# Reading a nanobody interface on a YezG family immunity protein

How do you hold on to a surface that is greasy in one place and charged in the next? The site here pairs a helix, lined with acidic and amide side chains, with the edge of a neighbouring strand. Between them lie a few nonpolar and aromatic residues. A binder has to cover the greasy parts, answer the acids with positive charge, and satisfy the exposed backbone of the strand.

The target is a YezG family immunity protein from Gimesia, and the binder is a nanobody. Every structure and every verdict on binding below comes from computation, not from an experiment.

Target sequence: MIEGIEQFYQEVADSIQDAIPEEWVTARMEGVFYRDSILYLGEYTRKADGVARSFTTNEQGRSAFKGIRELFGNAEQSLWGRAIFELNAEGKFDMKLDYDDCDEDGYAIYDEERESKEIEERHRRLTR

Starting nanobody sequence: EVQLVESGGGLVQAGGSLRLSCVASGINFEYSNMAWYRQPPGNERDWVATILGRFINYADSVKGRFTVSRDNAKNTLYLQMNSLEPEDTATYYCWDGTNDIWGQGTLVTVSS

The predicted pose of the binder on its target:
Amino acid sequence: MIEGIEQFYQEVADSIQDAIPEEWVTARMEGVFYRDSILYLGEYTRKADGVARSFTTNEQGRSAFKGIRELFGNAEQSLWGRAIFELNAEGKFDMKLDYDDCDEDGYAIYDEERESKEIEERHRRLTR
Amino acid sequence: EVQLVESGGGLVQAGGSLRLSCVASGINFEYSNMAWYRQPPGNERDWVATILGRFINYADSVKGRFTVSRDNAKNTLYLQMNSLEPEDTATYYCWDGTNDIWGQGTLVTVSS
């Protein structure tokens, strides 16, 4: 485990729980690191009916998510341009790293076909 | 060298109370995701309660009866169990979810 990463994991998890306005079962926060910008997307499933909803990420979560990527760079680990932090109400979490479609410095490369597909899939989840 | 050691289990009458302790060593306890699970005899391990940062979550079956807390100075996680029922009989395990480490368990038996 990379030294210091536990604090950032806790901060991401706290930020997600702060940002969700109701009881939930699962949550995720995605980060996409382009060279000139970072995209953050929050989703959760409601406890009452399992319906997917979005949440707006907060500054603590964004800063901690960025801090995790910085730790990978400092530890001479391969850098990823995309990742998803998943959390459930039992406190289990996992961070899924995605190294695909990234430049040599680990920044995500915009791919219109990929991005359009992911937007469509997210829209489908959130309109149900 | 990483260890979680539960204690405080035993035999208790229905309606009674018991406090479990889990002492951690060799982990970054303050920033660890800590939880209690239990395994009733002959059954799978069930989630009981989690403390993660500022947030505490409980399984519906224990809400209002059980309280989880932590003492970072002692590297200790606690589970206060009140209004115990025979269905609470299980081996209780401490779990460090950040490092995926389990304790050995402590048996709680609730008699009617």

Residues are numbered sequentially along each chain. In the starting model, the binder's CDR1 and CDR3 lie near the start of the target's helix, around E6, Q7 and Q10. CDR2 runs along the helix towards D14 and D18, and also reaches the strand segment from L87 to F93. Two side chains, T50 and N57, hydrogen-bond to the strand's backbone at E90 and A89.

Each design below is compared with the reference, the best design so far. A substitution joins the reference only if the design is predicted to bind better.

## CDR3 and CDR1 at the start of the helix

What happens to predicted binding if we go with T98S? It gets much weaker. T98 is in the binder's CDR3, where it packs against the target's M1 and E6. With serine, the model finds no placement it can trust, so there are no new contacts to read. Serine keeps the hydroxyl but loses a methyl group, which probably leaves less nonpolar surface to set against M1.

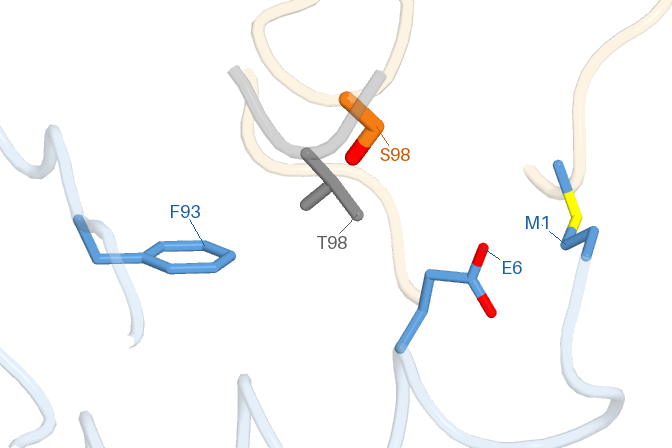
Close-up of T98S near the target's M1, E6 and F93, with the old side chain in gray, the new one in orange and the target's residues in blue. In every panel, a dashed line is a polar contact in that particular model; the text counts only contacts that most of the models share.

Do Y31H and N57G, made together, hurt or help the binder's predicted binding? They hurt it, by a large margin. In CDR1, Y31 lies against the target's E6 and Q7; in CDR2, the side chain of N57 hydrogen-bonds to the backbone of A89. Glycine has no side chain with which to make that bond, and histidine is a smaller ring than tyrosine. The model reaches no dependable pose, and the pair cannot tell us which change costs more.

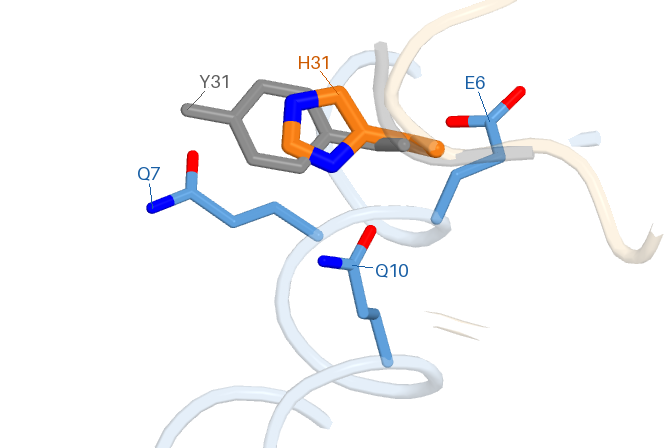
Close-up of Y31H beside the target's E6, Q7 and Q10.

Is S32K favourable or unfavourable for predicted binding? Unfavourable, and plainly so. S32, next door in CDR1, only grazes the target's Q10, so there is little contact to lose. A lysine near E6 might even look attractive on charge alone. Yet the predicted complex is no longer well defined, and the contacts do not explain why.

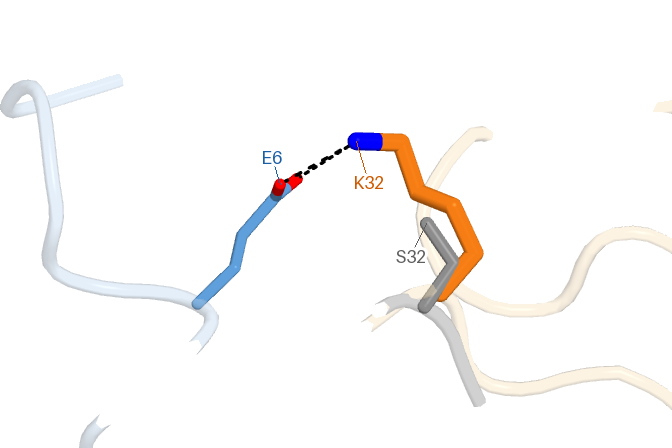
Close-up of S32K, drawn with the target's E6.

Does the T98D variant retain less predicted affinity than the reference? Yes, far less. The position is the CDR3 threonine again, still packed on M1 and E6 in the reference. Aspartate brings a negative charge to the neighbourhood of the target's own acidic E6, and repulsion is a likely cost. Here too the model gives no reliable view of the new side chain's contacts.

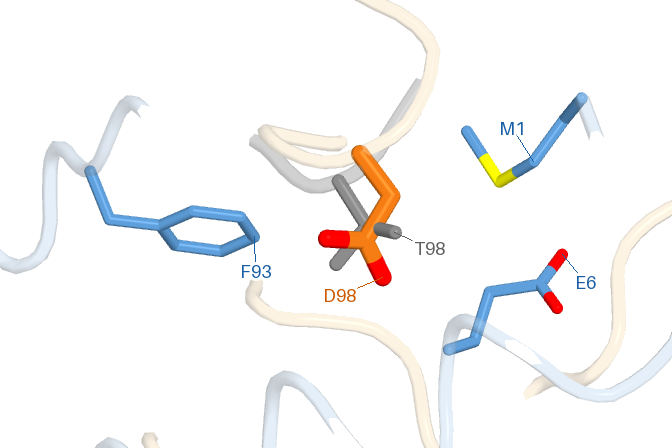
Close-up of T98D near the target's M1, E6 and F93, with the variant laid onto the earlier design's pose.

What would you expect Y31L to do to the strength of binding, if anything? The prediction is that it weakens it greatly. Leucine is nonpolar, but it has neither the ring nor the hydroxyl that tyrosine offers to E6 and Q7. Those partners are polar along much of their length, so a purely greasy replacement is probably a poor match. The modelled pose is too uncertain to show where L31 would go.

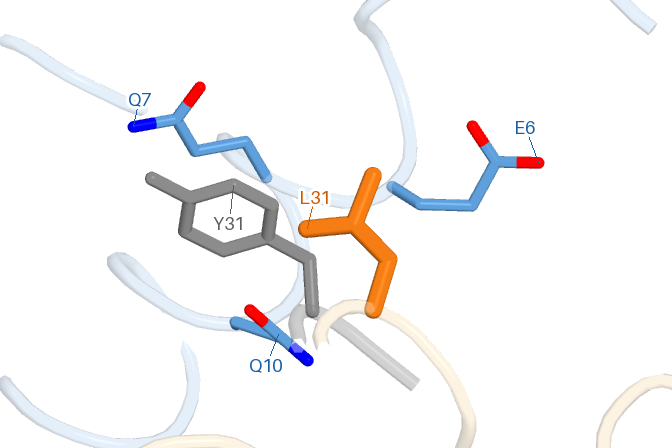
Close-up of Y31L beside the target's E6, Q7 and Q10.

## CDR2 between helix and strand

What happens to predicted binding if L52 becomes phenylalanine, L52F? It improves, plainly. L52 sits in CDR2 and touches the target's A13 and L87. F52 keeps A13 and adds Y9, Q10 and F93, although its own contact with L87 goes. Nearby, F55 now reaches W24 and L87 but leaves D14 and D18, while R54 gains a backbone hydrogen bond to Q17. The larger aromatic side chain probably covers more of the nonpolar surface between helix and strand. F52 enters the reference.

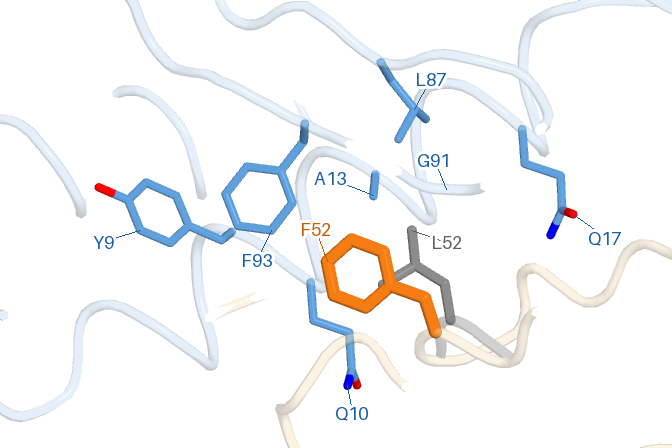
Close-up of L52F among the target's Y9, Q10, A13, Q17, L87, G91 and F93.

Do N33S and R54K, made together, hurt or help predicted binding? They help, by a large margin. In CDR1, S33 keeps the side-chain hydrogen bond that N33 made to the backbone of G91. In CDR2, K54 keeps its backbone bond to D14 and its salt bridge with D18, but gives up the arginine's salt bridge with D14 and its hydrogen bond to Q60. Elsewhere F52 regains L87 and T98 reaches F93. Lysine still supplies the positive charge that this acidic stretch of helix should welcome, but the gain belongs to the pair until something separates them. Both changes are carried forward.

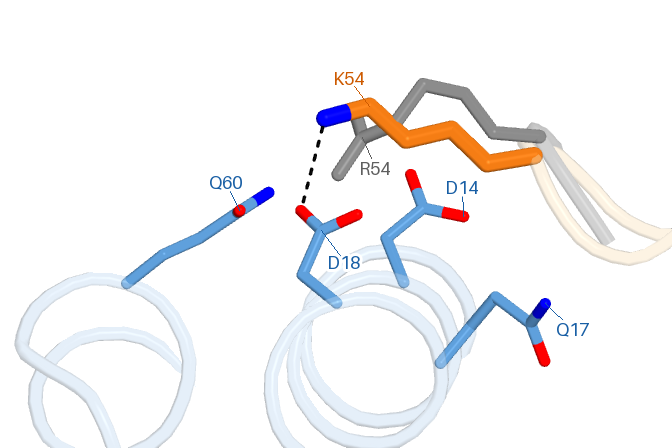
Close-up of R54K near the target's D14, Q17, D18 and Q60.

## CDR1 and CDR2 along the helix

Is Y31S favourable or unfavourable for predicted binding? Unfavourable, by a plain margin. In the current reference, Y31 packs on E6, Q7 and Q10; S31 holds only E6. The backbone hydrogen bond from the binder's G53 to Q10 also disappears, while F55 picks up Q17. Serine is probably just too small to cover what the tyrosine covered.

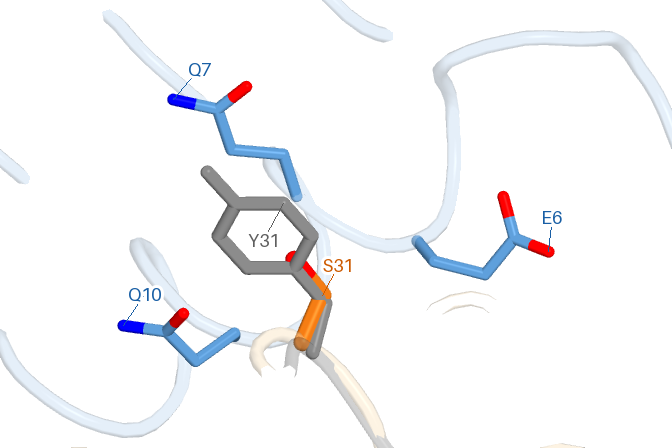
Close-up of Y31S beside the target's E6, Q7 and Q10.

Does the G53N variant retain less predicted affinity than the reference? Yes, much less. G53 is in CDR2, where its backbone hydrogen-bonds to the target's Q10. With asparagine the whole binder is modelled in a different pose, and N53 bonds instead to D36 and S37, away from the original site. Glycine has no side chain, so even a modest one may be too much against the helix here.

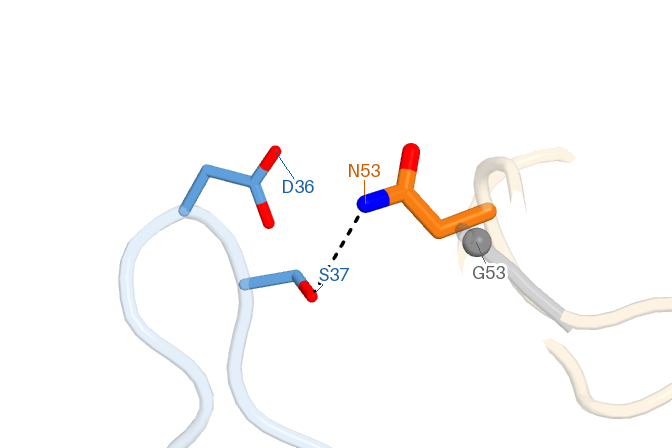
Close-up of G53N near the target's D36 and S37, with the old binder laid onto the new pose.

What would you expect Y31Q and F55Y together to do to the strength of binding, if anything? The prediction is a severe weakening. F55, in CDR2, packs on W24, A89 and G91 in the reference. In this design the binder settles elsewhere: Y55 lies against the target's Y34 and Y110, and Q31 finds no lasting partner. Tyrosine adds a polar hydroxyl to a side chain that had been resting on nonpolar surface, which may not suit it. With both positions changed, the blame cannot be divided.

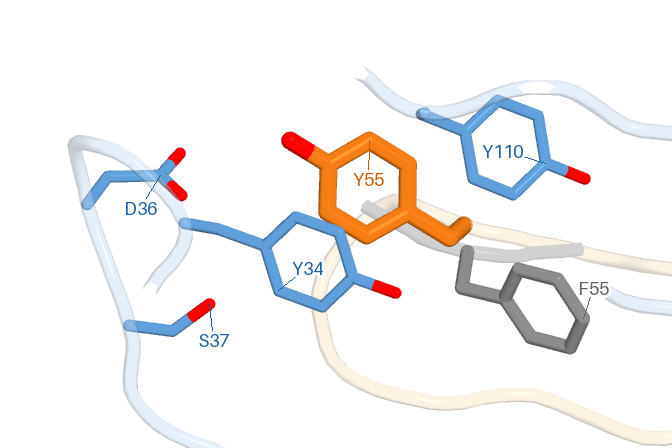
Close-up of F55Y near the target's Y34, D36, S37 and Y110, with the old binder laid onto the new pose.

What happens to predicted binding if we go with Y31F and S33N together? It becomes much weaker. F31 still packs on E6 and Q7 but loses Q10, and N33 still hydrogen-bonds to the backbone of G91. The other losses are more distant: F52 leaves L87, and T98 leaves F93. Phenylalanine lacks only tyrosine's hydroxyl, which may matter beside such polar neighbours, but this design alone cannot say whether position 31 or 33 does the damage.

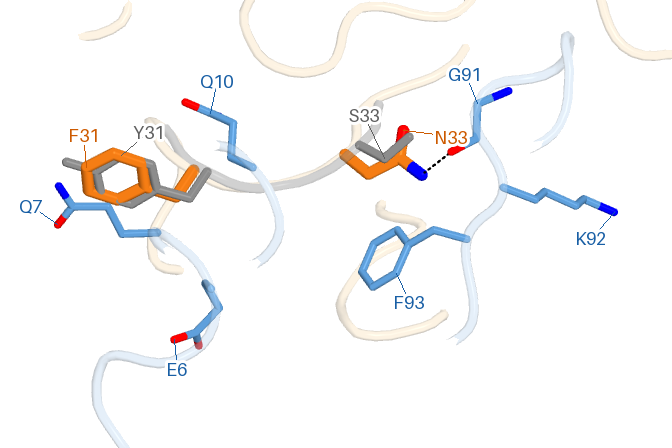
Close-up of Y31F and S33N with the target's E6, Q7, Q10, G91, K92 and F93.

## CDR3 at F93, CDR2 at W24

Does T98V hurt or help the binder's predicted binding? It hurts, plainly. V98 packs on the same two target residues as the threonine does in this comparison, E6 and F93. One backbone hydrogen bond to Q10 is exchanged for another, with E30 gaining it as G53 loses it. That tally barely accounts for the drop. What valine lacks is the hydroxyl, so some polarity may be useful here.

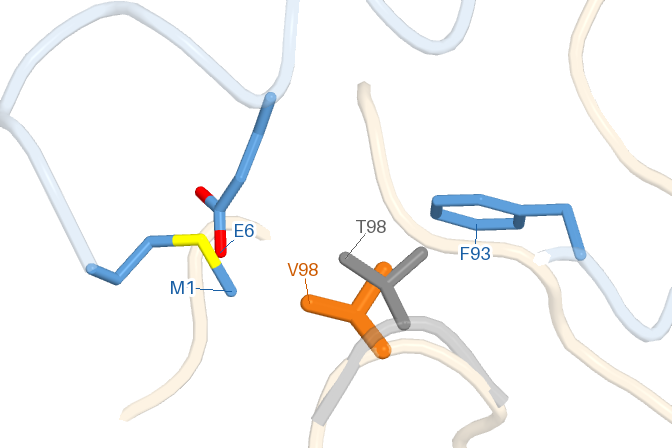
Close-up of T98V near the target's M1, E6 and F93.

Is F55L favourable or unfavourable for predicted binding? Favourable, with a plain gain. L55 keeps W24 and adds L87, while giving up A89 and G91. K54 now also packs on D18, though the binder's W47 loses A89. A smaller nonpolar side chain probably suits the space between W24 and L87 better than the phenylalanine did. L55 joins F52, S33 and K54 in the reference.

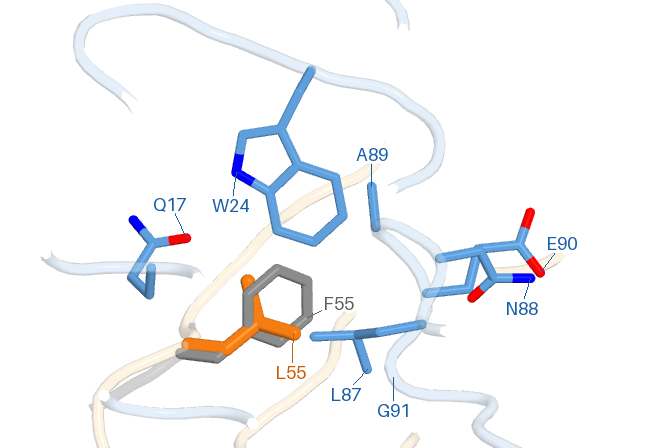
Close-up of F55L among the target's Q17, W24, L87, N88, A89, E90 and G91.

## Where the three loops meet the target

Does the variant with Y31F and G53D retain less predicted affinity than the reference? Yes, far less. Y31 was covering E6, Q7 and Q10, and G53 was giving Q10 its backbone hydrogen bond. No trustworthy arrangement emerges for either replacement. Aspartate puts a negative charge on a loop that faces an acidic helix, a probable liability, but the two changes cannot be weighed separately.

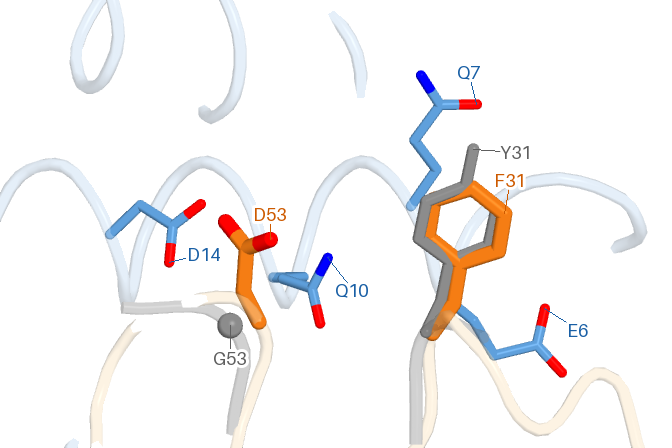
Close-up of Y31F and G53D near the target's E6, Q7, Q10 and D14, with the variant laid onto the earlier design's pose.

What would you expect T98M to do to the strength of binding, if anything? Probably nothing: it is predicted to be about the same. M98 keeps M1 and F93 and adds E6 and Y9. Against that, Y37 loses its hydrogen bond to E90, and G53 loses its backbone bond to Q10 while E30 gains one. The extra nonpolar reach may simply be offset by those losses. Threonine stays.

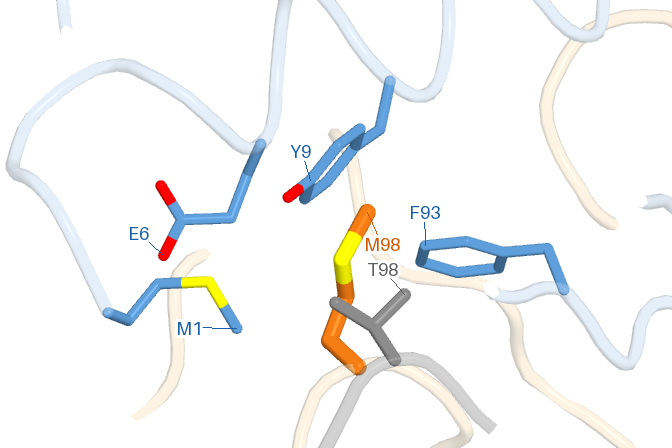
Close-up of T98M near the target's M1, E6, Y9 and F93.

What happens to predicted binding if we go with S33N, alone this time? It gets much weaker. N33 still makes the side-chain hydrogen bond to the backbone of G91, so that bond is not the issue. Instead, Y37 loses E90, and L55 loses both W24 and L87. Asparagine is larger than serine and may disturb the packing around it. This isolates position 33: with the rest of the reference in place, serine is clearly preferred.

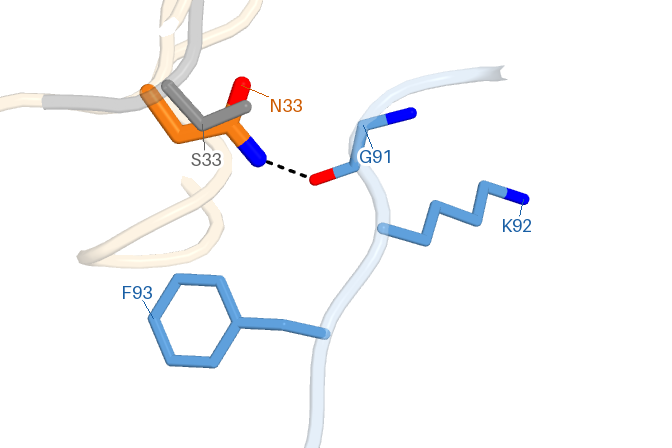
Close-up of S33N near the target's G91, K92 and F93.

Does N99E hurt or help the binder's predicted binding? Neither; it comes out roughly level. N99, in CDR3, has only a marginal contact with M1. E99 brings a negative charge near the target's E6, which is unhelpful on paper, but the position is probably too peripheral for that to count for much. The asparagine is kept.

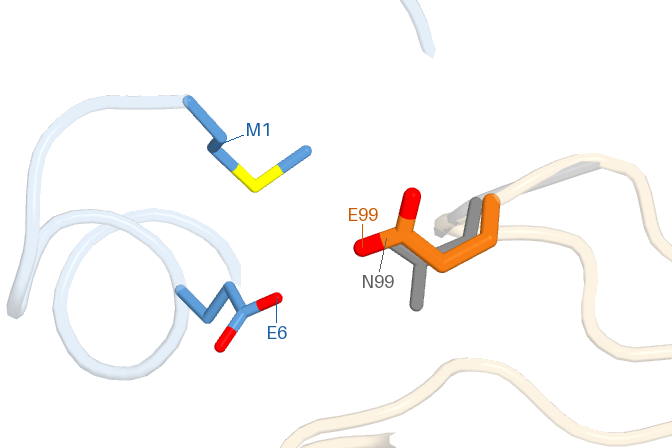
Close-up of N99E near the target's M1 and E6.

Are F52M and G53L, made together, favourable or unfavourable for predicted binding? Unfavourable, by a large margin. F52 was packing on Q10, A13, L87 and F93, and G53 was bonding to Q10 through its backbone. The model offers no settled pose for the pair. Methionine is nonpolar but lacks the aromatic ring, and leucine adds bulk where there was none; either could contribute.

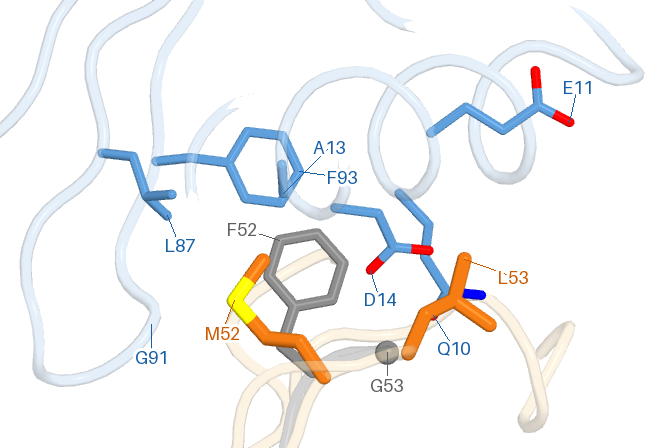
Close-up of F52M and G53L near the target's Q10, E11, A13, D14, L87, G91 and F93, with the variant laid onto the earlier design's pose.

## What this target wants from a binder

The best design is therefore the one carrying N33S, L52F, R54K and F55L. It is predicted to bind far better than the starting nanobody, with a confidently modelled interface.

Final nanobody sequence: EVQLVESGGGLVQAGGSLRLSCVASGINFEYSSMAWYRQPPGNERDWVATIFGKLINYADSVKGRFTVSRDNAKNTLYLQMNSLEPEDTATYYCWDGTNDIWGQGTLVTVSS

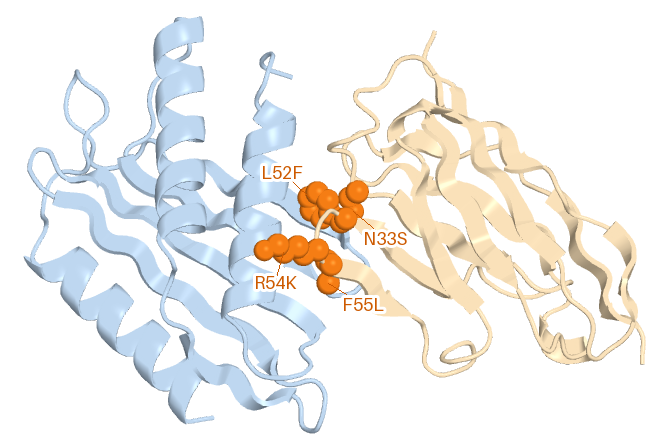
The whole final complex, with the target in pale blue, the binder in pale orange, and the side chains that differ from the start as orange spheres.

The predictions favor a binder that fills the space between helix and strand with nonpolar side chains of the right size. At 52 that means phenylalanine, which spans Q10, A13, L87 and F93. At 55 it means leucine, against W24 and L87. Bigger is not better everywhere: the aromatic ring helps at 52, while the smaller side chain wins at 55.

Along the helix, they favor tyrosine at 31, over E6, Q7 and Q10. Leucine and serine each fall short there on their own; histidine, glutamine and phenylalanine were tried only alongside other changes. Glycine at 53 looks best left alone. Asparagine there is strongly unfavourable by itself, and aspartate and leucine fail in company. A positive charge at 54 makes sense beside D14 and D18, though lysine's advantage over arginine was never tested separately.

On the strand, small polar side chains reach the backbone: S33 to G91, T50 to E90 and N57 to A89. A hydrogen bond alone is not enough, since asparagine at 33 keeps it and still loses heavily.

At 98, threonine holds up best, with methionine about equal. Avoid serine, valine and especially aspartate, whose negative charge would sit near E6. Position 99 seems tolerant, at least of glutamate, while lysine at 32 is best avoided even though the contacts do not say why.